# Substitutions in a nanobody against Death-on-curing protein

The target was Death-on-curing protein from Pseudonocardiaceae.

Target sequence: MTQYLELDDLLYLISAALRQEPKSIVRDWGALESALHRPRSTVFGVDAYVTLDEKAASLLHALARNHPLLDGNKRLAWLAARMFYVYNDHDLRASDARTADTLVREVAEGKHDADRLAEVLRFWVVELQ

Starting nanobody, numbered sequentially rather than by an antibody scheme: QVQLQESGGGLEQPGGSLRLSCATSGVALSDLNPGWYRQAPGKQRELVATFPRPGFPLYADFVEGRFTISRDNAKNTVYLQMNGLRPEDTAVYYCHAFRSNVRIRSSKAYWGQGTQVTVSS

Folding the sequences together gives this model.
Amino acid sequence: MTQYLELDDLLYLISAALRQEPKSIVRDWGALESALHRPRSTVFGVDAYVTLDEKAASLLHALARNHPLLDGNKRLAWLAARMFYVYNDHDLRASDARTADTLVREVAEGKHDADRLAEVLRFWVVELQ
Amino acid sequence: QVQLQESGGGLEQPGGSLRLSCATSGVALSDLNPGWYRQAPGKQRELVATFPRPGFPLYADFVEGRFTISRDNAKNTVYLQMNGLRPEDTAVYYCHAFRSNVRIRSSKAYWGQGTQVTVSS
């Protein structure tokens, strides 16, 4: 059964990783919550994002594209996707930090839709024992 | 009053290992989201490892599988096992914890005083 992030997880990442107070850095709470819930979205009772990689990509894509924070959206997007994988017994391990940064920047610039992003993430996903 | 006390830092050679400990008091560790941060000279303090939920460790990318965070709630202690140490791991390592009040869109952070880790070249 898929383990999804909750709002508490995103606020934790903002506090712990971005070292910002959520109330001072969140620009649009609606946009933040919309991105949070995207991986579990359904259309006529059927999951809009089926695989773990598609669900992770939908989260990363929404956070990077919808600008829920005043700053740090790209870093939040990456960390949230990693957290989602970890909750589901995987991890997202790019070959290096520059490659991960380039991917997330390209997503923020509109160069990857969620489906294509899922394909890229799959190459970096490892299963945890 | 919540207090965090680090120990276990020191001097090590490249490829070596250290185990950091953080004793918590004033609140049960089970009520906290603990983690480890580090600050190298001239750099900003950065996340190393954390537990956003019990049993779910999350690591910074630079850890690359070399460090392991763990917790013993009965002993109110958080650990960081550091293997494969490199000169760039040289920093002051801080124990850190949040009290989980994120439902009210706020959190309270607690910091230890830090313990020095030095990896010689």

All structures and binding outcomes here are computational predictions, and none came from an assay.

## 1. Asn33Val

The first candidate replaced the binder's Asn33, a CDR1 residue that rested against the target's Tyr12, with valine. Predicted binding under Asn33Val was severely impaired, so the starting design remained the incumbent, the design to beat.

The variant could not be placed reliably on the target. Valine is a reasonable neighbour for an aromatic ring, and the original contact did not explain so large a loss.

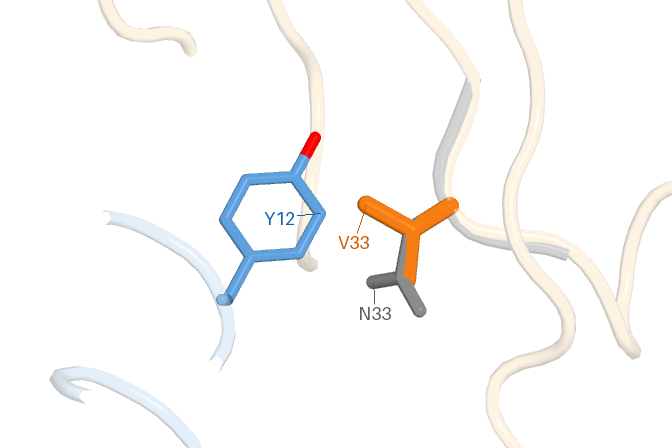
Asn33Val laid onto the earlier design's pose beside target Tyr12, with the old side chain gray, the new one orange and the target's residues blue. These views use one predicted model apiece and draw its polar contacts as dashes; the text follows the consensus of the predictions, so the two can differ.

## 2. Arg53Val

Valine next replaced Arg53 in the binder's CDR2. On the target, this arginine formed a salt bridge with Asp9, hydrogen-bonded to the Tyr4 backbone, and both packed against and hydrogen-bonded to Tyr87. What Arg53Val did to modelled binding, relative to the incumbent, was reduce it sharply.

No dependable complex emerged. A short, uncharged valine can supply neither the salt bridge nor the side-chain hydrogen bonds, which probably accounted for the loss.

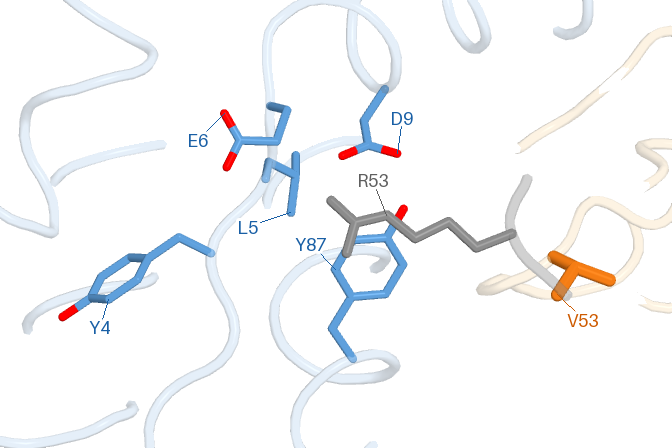
Arg53Val with target Tyr4, Leu5, Glu6, Asp9 and Tyr87.

## 3. Arg53Phe

The same binder arginine, partner to the target's Tyr4, Asp9 and Tyr87, was changed to phenylalanine. The predicted consequence of Arg53Phe was that binding worsened greatly, and the starting design stayed.

The bound arrangement was uncertain. Phenylalanine could in principle pack against a tyrosine, so the result suggested that bulk alone could not replace arginine's charge and hydrogen-bond donors.

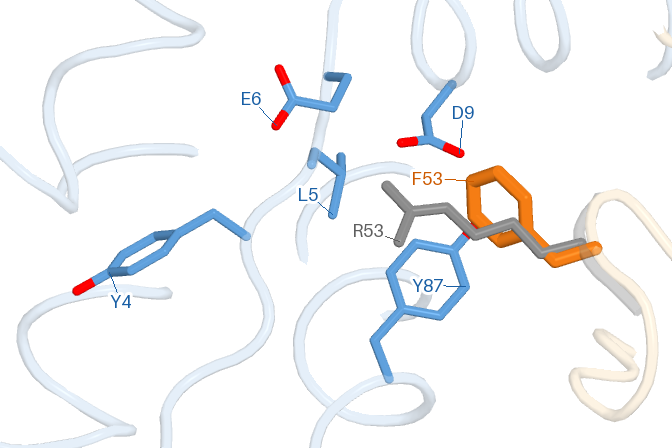
Arg53Phe laid onto the earlier design's pose, with target Tyr4, Leu5, Glu6, Asp9 and Tyr87.

## 4. Ser106Phe

The binder's Ser106, in CDR3, only grazed the target's Glu21 before being changed to phenylalanine. Scoring Ser106Phe suggested poorer binding to the target, and the substitution was dropped.

Its new contacts could not be assigned with confidence. A large nonpolar ring may have been a poor neighbour for glutamate, or it may have disturbed the shape of the loop.

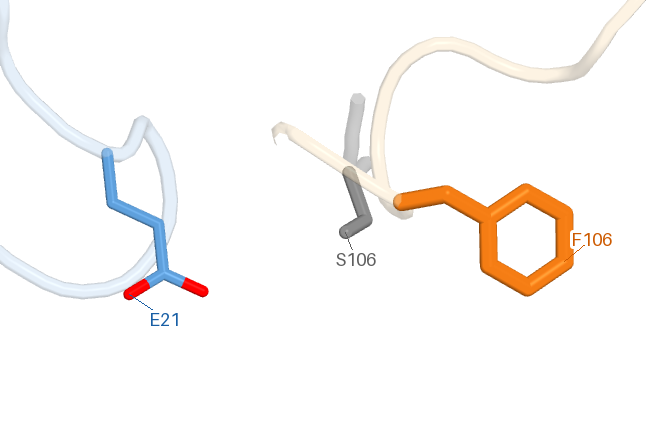
Ser106Phe beside target Glu21.

## 5. Phe56Tyr and Ala109Leu

This candidate combined Phe56Tyr in CDR2 with Ala109Leu in CDR3. The binder's Phe56 lay against the target's Val86 and Tyr87, while Ala109 had no consistent partner. In comparison to the incumbent, the binder carrying both showed a gain in predicted affinity, and it became the new incumbent.

Tyr56 kept the same packing, and Leu109 reached the target's Ser15 and Ala16. Elsewhere, binder His96 settled against target Tyr12, and binder Phe98 against target Leu11. The larger leucine plausibly filled space beside this helix, but neither substitution was tested alone, so the credit belonged to the pair.

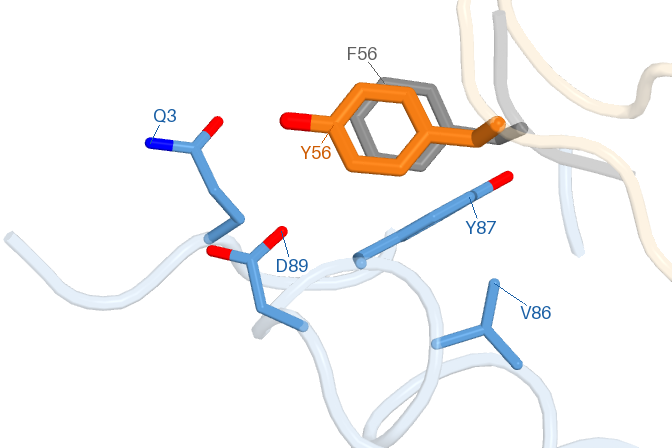
Phe56Tyr with target Gln3, Val86, Tyr87 and Asp89.

## 6. His96Arg

Arginine replaced the binder's His96, the CDR3 residue that now leaned on the target's Tyr12. Computed binding under His96Arg was badly impaired, and histidine was retained.

The variant had no trustworthy placement. Arginine's length may have crowded the site, and its positive charge may have been unwelcome near the target's Arg19.

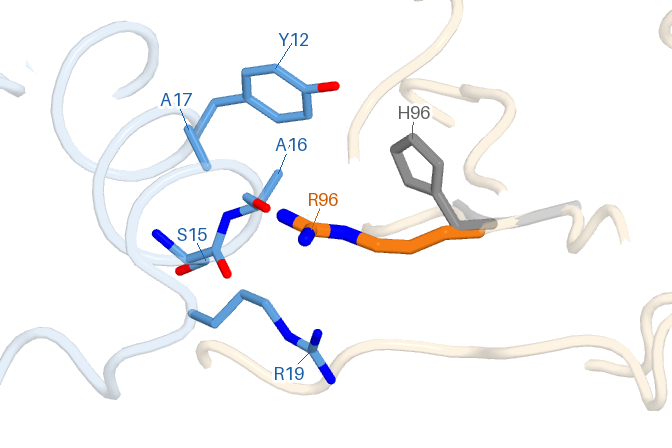
His96Arg laid onto the earlier design's pose, with target Tyr12, Ser15, Ala16, Ala17 and Arg19.

## 7. Asn33Val

Asn33Val was now made in the binder carrying Tyr56 and Leu109, where Asn33 still touched the target's Tyr12. What it did to predicted binding, relative to this incumbent, was improve it, and Val33 was carried forward.

Valine kept the contact with Tyr12, although binder His96 stopped packing on that ring and binder Arg53 lost its hydrogen bond to target Tyr87. These changes did not explain the reversal from the first candidate. Perhaps the intervening substitutions had steadied the interface enough to accommodate a nonpolar residue here. Either way, the effect of a substitution depended on the sequence around it.

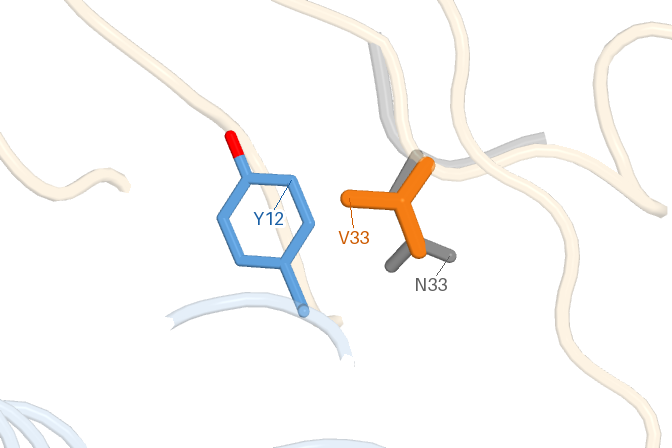
Asn33Val beside target Tyr12.

## 8. Pro52Val and Arg53Leu

Neighbouring CDR2 residues changed together in Pro52Val and Arg53Leu. The proline packed against the target's Met83 and Tyr87, and the arginine engaged the target's Tyr4 backbone, Asp9 and Tyr87. For this pair, the computed consequence was much weaker binding, and neither was kept.

No convincing bound structure was obtained. Losing arginine's polar contacts was a likely cause, given the earlier results at that position, but removing the rigid proline could also have contributed.

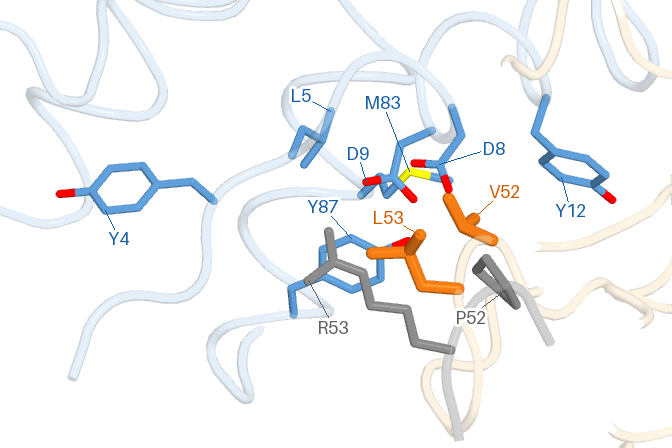
Pro52Val and Arg53Leu laid onto the earlier design's pose, with target Tyr4, Leu5, Asp8, Asp9, Tyr12, Met83 and Tyr87.

## 9. Tyr56Trp and Ser107Gly

Tyr56Trp enlarged the CDR2 ring that lay on the target's Val86 and Tyr87, while Ser107Gly removed a CDR3 side chain that hydrogen-bonded to the target's Ser15. Scoring the pair suggested far poorer binding, so the incumbent stood.

The complex was too uncertain to interpret. Tryptophan may have been too large, or glycine may have cost the hydrogen bond and loosened the loop; the effects could not be separated.

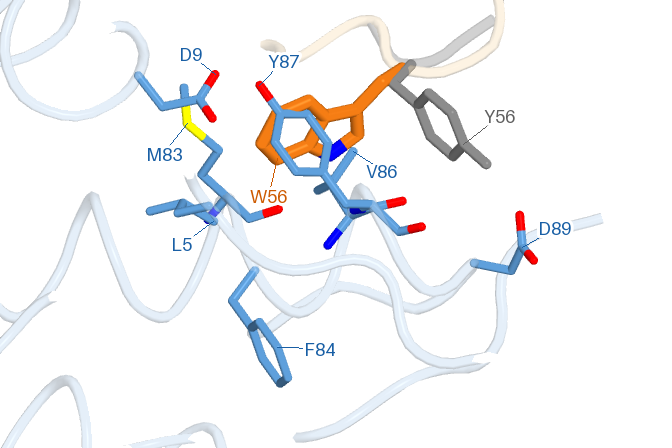
Tyr56Trp laid onto the earlier design's pose, with target Leu5, Asp9, Met83, Phe84, Val86, Tyr87 and Asp89.

## 10. Thr50Leu and Leu58Ser

Thr50Leu and Leu58Ser both fell in the binder's CDR2. The threonine packed against and hydrogen-bonded to the target's Tyr12, and the leucine rested on the target's Arg82 and Val86. In comparison to the incumbent, the binder carrying both showed a large loss of predicted affinity and was set aside.

It found no reliable position on the target. One substitution removed a bonding hydroxyl and the other removed nonpolar packing surface, so either or both could have been responsible.

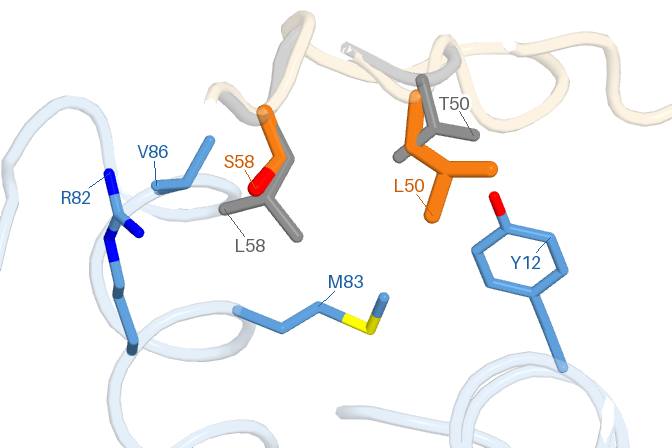
Thr50Leu and Leu58Ser laid onto the earlier design's pose, with target Tyr12, Arg82, Met83 and Val86.

## 11. Leu58Met

The binder's Leu58, still against the target's Arg82 and Val86, was changed on its own to methionine. The Leu58Met variant was scored against the incumbent, and its predicted binding was judged better. It became the incumbent.

Met58 kept those partners and also reached the target's Met83. Methionine is longer than leucine and unbranched, which probably let it follow the helix surface more closely while remaining hydrophobic.

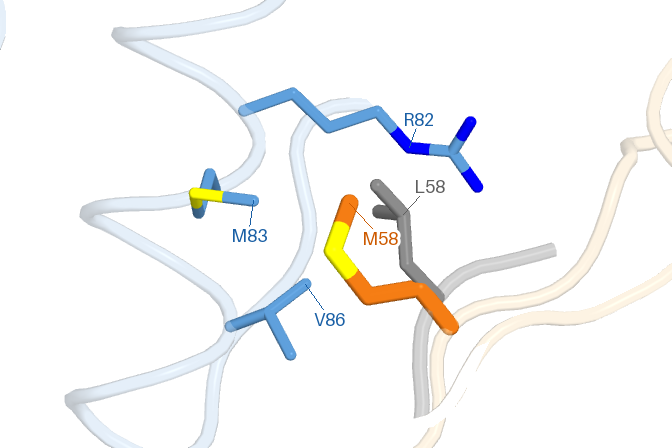
Leu58Met with target Arg82, Met83 and Val86.

## 12. Ser100Ala

Alanine replaced the binder's Ser100, a CDR3 residue that brushed the target's Asp8 and Leu11. Predicted binding under Ser100Ala was essentially preserved, and the incumbent kept its serine.

Alanine made the same faint contacts, suggesting that the hydroxyl contributed little. The binder's framework Trp111 came to rest on the target's Arg19, without evident benefit.

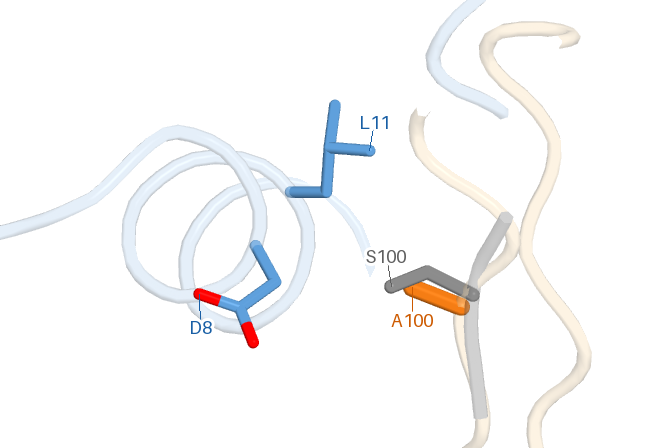
Ser100Ala with target Asp8 and Leu11.

## 13. Ile104Gln

Glutamine replaced Ile104, whose backbone in the binder's CDR3 hydrogen-bonded to the target's Lys23. What Ile104Gln did to modelled binding was essentially nothing, and it was not adopted.

The hydrogen bond persisted, and the binder's framework Tyr37 picked up packing against target Ala16. Because position 104 engaged the target through its main chain, the identity of its side chain probably mattered little.

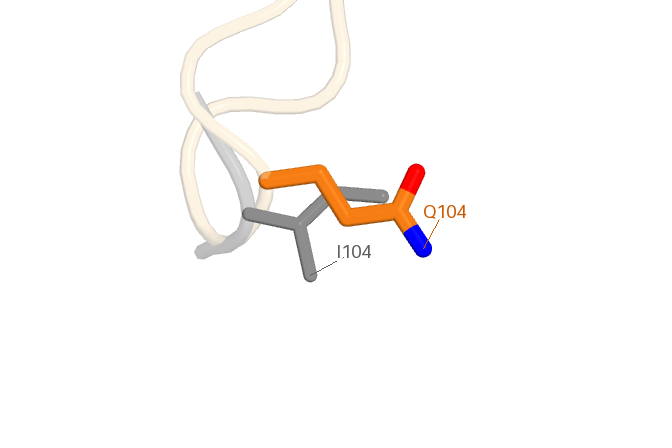
Ile104Gln, with no target residue near enough to be drawn.

## 14. Pro52Glu

The binder's Pro52, set against the target's Met83 and Tyr87, was changed to glutamate. The consequence predicted for Pro52Glu was a steep decline in binding, so proline stayed.

No credible binding geometry resulted. A carboxylate would be costly to bury against this largely nonpolar patch, and the proline may also have shaped CDR2 so that Arg53 could reach its partners.

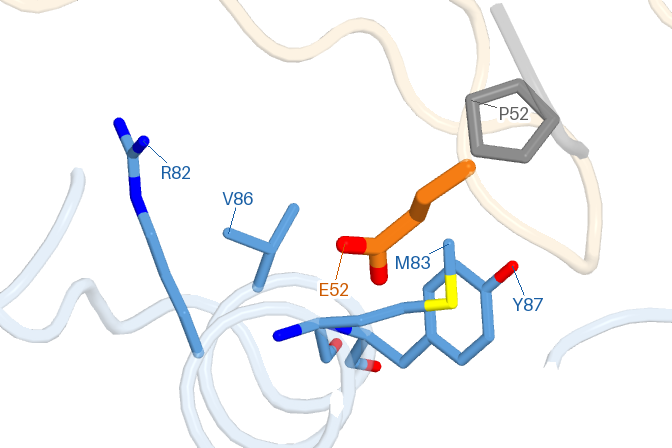
Pro52Glu laid onto the earlier design's pose, with target Arg82, Met83, Val86 and Tyr87.

## 15. Arg105Tyr

Tyrosine replaced the binder's Arg105, a CDR3 residue that lay on the target's Trp29 and formed a salt bridge with the target's Glu33. Scoring Arg105Tyr suggested much poorer binding, and the incumbent was unchanged.

The variant's placement was unresolved. Arginine can lie against an aromatic ring while pairing with an acid. Tyrosine could imitate the packing but lacks the charge, a likely reason for the loss.

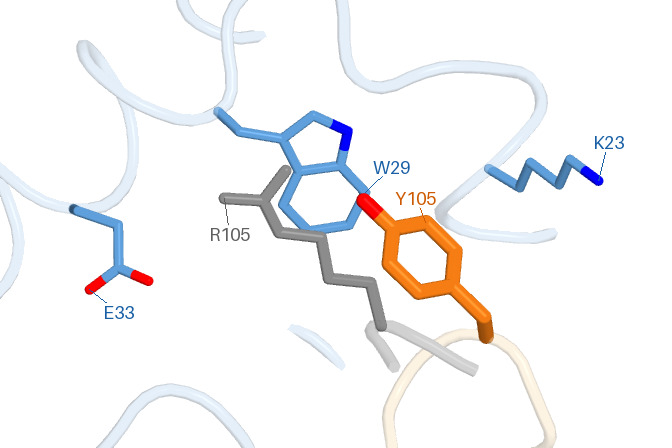
Arg105Tyr with target Lys23, Trp29 and Glu33.

## 16. Arg53Asn

Asparagine was tried at the binder's Arg53, which still contacted the target's Tyr4 backbone, Asp9 and Tyr87. In comparison to the incumbent, the binder carrying Arg53Asn showed a heavy loss of computed affinity and was discarded.

No well-defined complex was predicted. Asparagine can donate hydrogen bonds but is short and neutral. Taken with valine and phenylalanine, it implied that this site depended on arginine's combination of reach and positive charge.

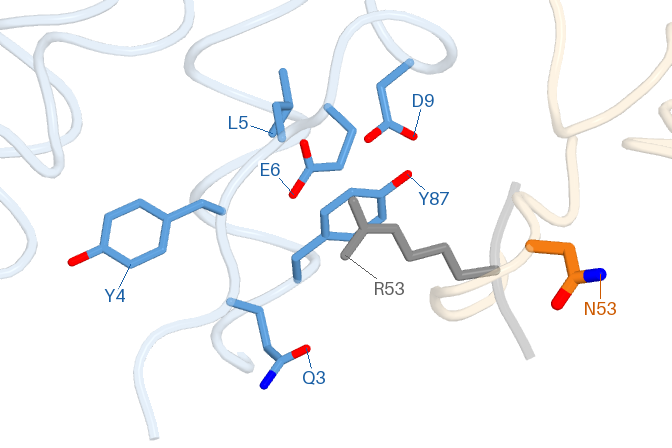
Arg53Asn laid onto the earlier design's pose, with target Gln3, Tyr4, Leu5, Glu6, Asp9 and Tyr87.

## 17. Phe98Trp

Tryptophan replaced the binder's Phe98, the CDR3 ring covering the target's Leu11, Tyr12 and Ser15. When Phe98Trp was scored against the incumbent, its predicted binding was judged about equivalent, and phenylalanine remained.

Trp98 kept those contacts, extended to target Asp8 and hydrogen-bonded to target Ser15. Meanwhile, the target's Ala16 gained packing from binder Tyr37 but lost it from binder Leu109. The gains and losses may have cancelled.

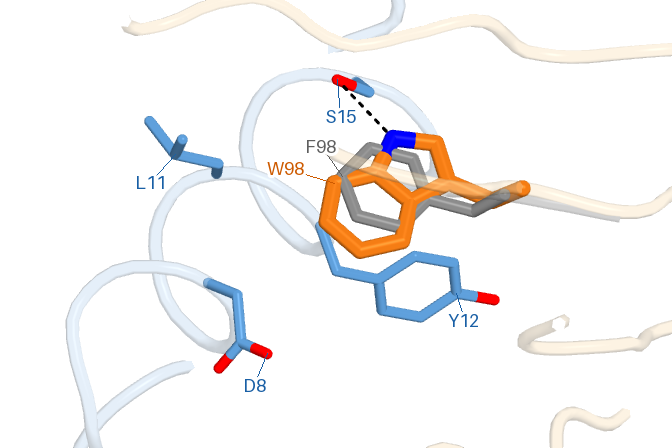
Phe98Trp with target Asp8, Leu11, Tyr12 and Ser15.

## 18. Pro57Thr

The binder's Pro57, in CDR2, made only glancing contact with the target's Val86 and was changed to threonine. Predicted binding under Pro57Thr was improved, and this candidate became the incumbent.

Thr57 touched Val86 just as lightly, while binder Tyr37 gained packing on target Ala16. That packing had also appeared in candidates with no predicted gain, so the contacts did not explain the result. Releasing proline's backbone constraint may have helped the flanking Tyr56 and Met58 to settle.

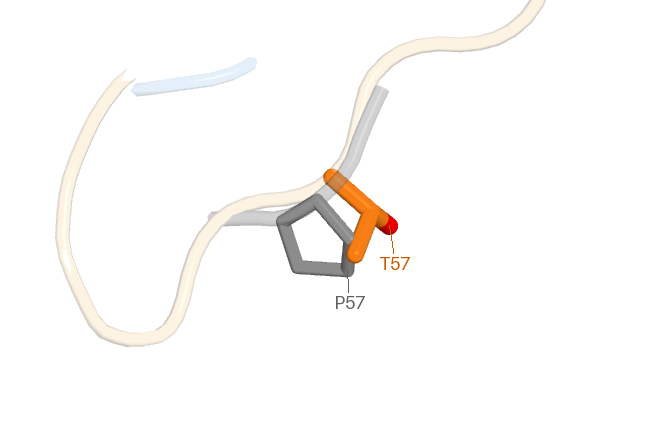
Pro57Thr, with no target residue near enough to be drawn.

## The final design and what the predictions favored

The best design carried Asn33Val, Phe56Tyr, Pro57Thr, Leu58Met and Ala109Leu. Its predicted binding was far better than that of the starting nanobody, and its interface was modelled with confidence.

Final sequence: QVQLQESGGGLEQPGGSLRLSCATSGVALSDLVPGWYRQAPGKQRELVATFPRPGYTMYADFVEGRFTISRDNAKNTVYLQMNGLRPEDTAVYYCHAFRSNVRIRSSKLYWGQGTQVTVSS

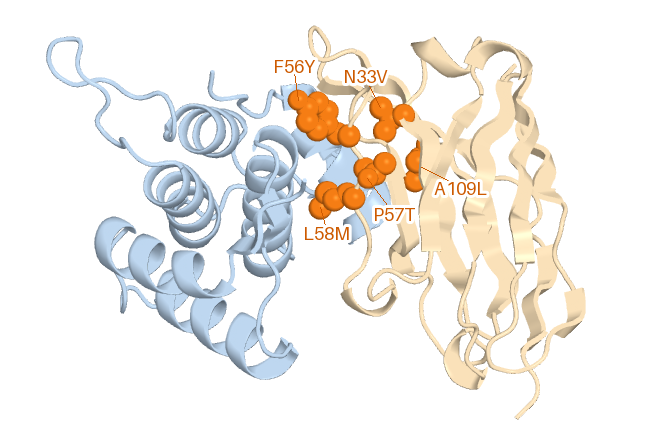
The whole final complex, with the target pale blue, the binder pale orange and the side chains that differ from the start as orange spheres.

The predictions favored keeping the binder's charged anchors: Arg53 against the target's Asp9, Tyr4 backbone and Tyr87, and Arg105 against the target's Trp29 and Glu33. Every candidate that replaced either arginine fared far worse.

On the target helix bearing Arg82, Met83, Val86 and Tyr87, they favored hydrophobic cover from CDR2, with proline at 52, a ring the size of tyrosine at 56 and methionine at 58. Threonine was preferred to proline at 57. Binder Asp61 and the Tyr59 backbone also held target Arg82, but were never varied.

Along the target's Leu11 to Ala16, the favored binder combined packing from Val33, an aromatic residue at 98 and Leu109 with hydrogen bonds from Tyr37, Thr50, His96 and Ser107. Val33 helped only once Tyr56 and Leu109 were present. Binder positions 100 and 104 tolerated the substitutions tried.

The predictions argued against introducing glutamate at binder position 52, arginine at 96 or a bulky ring at 106. Less directly, since the evidence came from paired substitutions, they discouraged removing the hydroxyls at 50 and 107, enlarging 56 to tryptophan, or making 58 small and polar.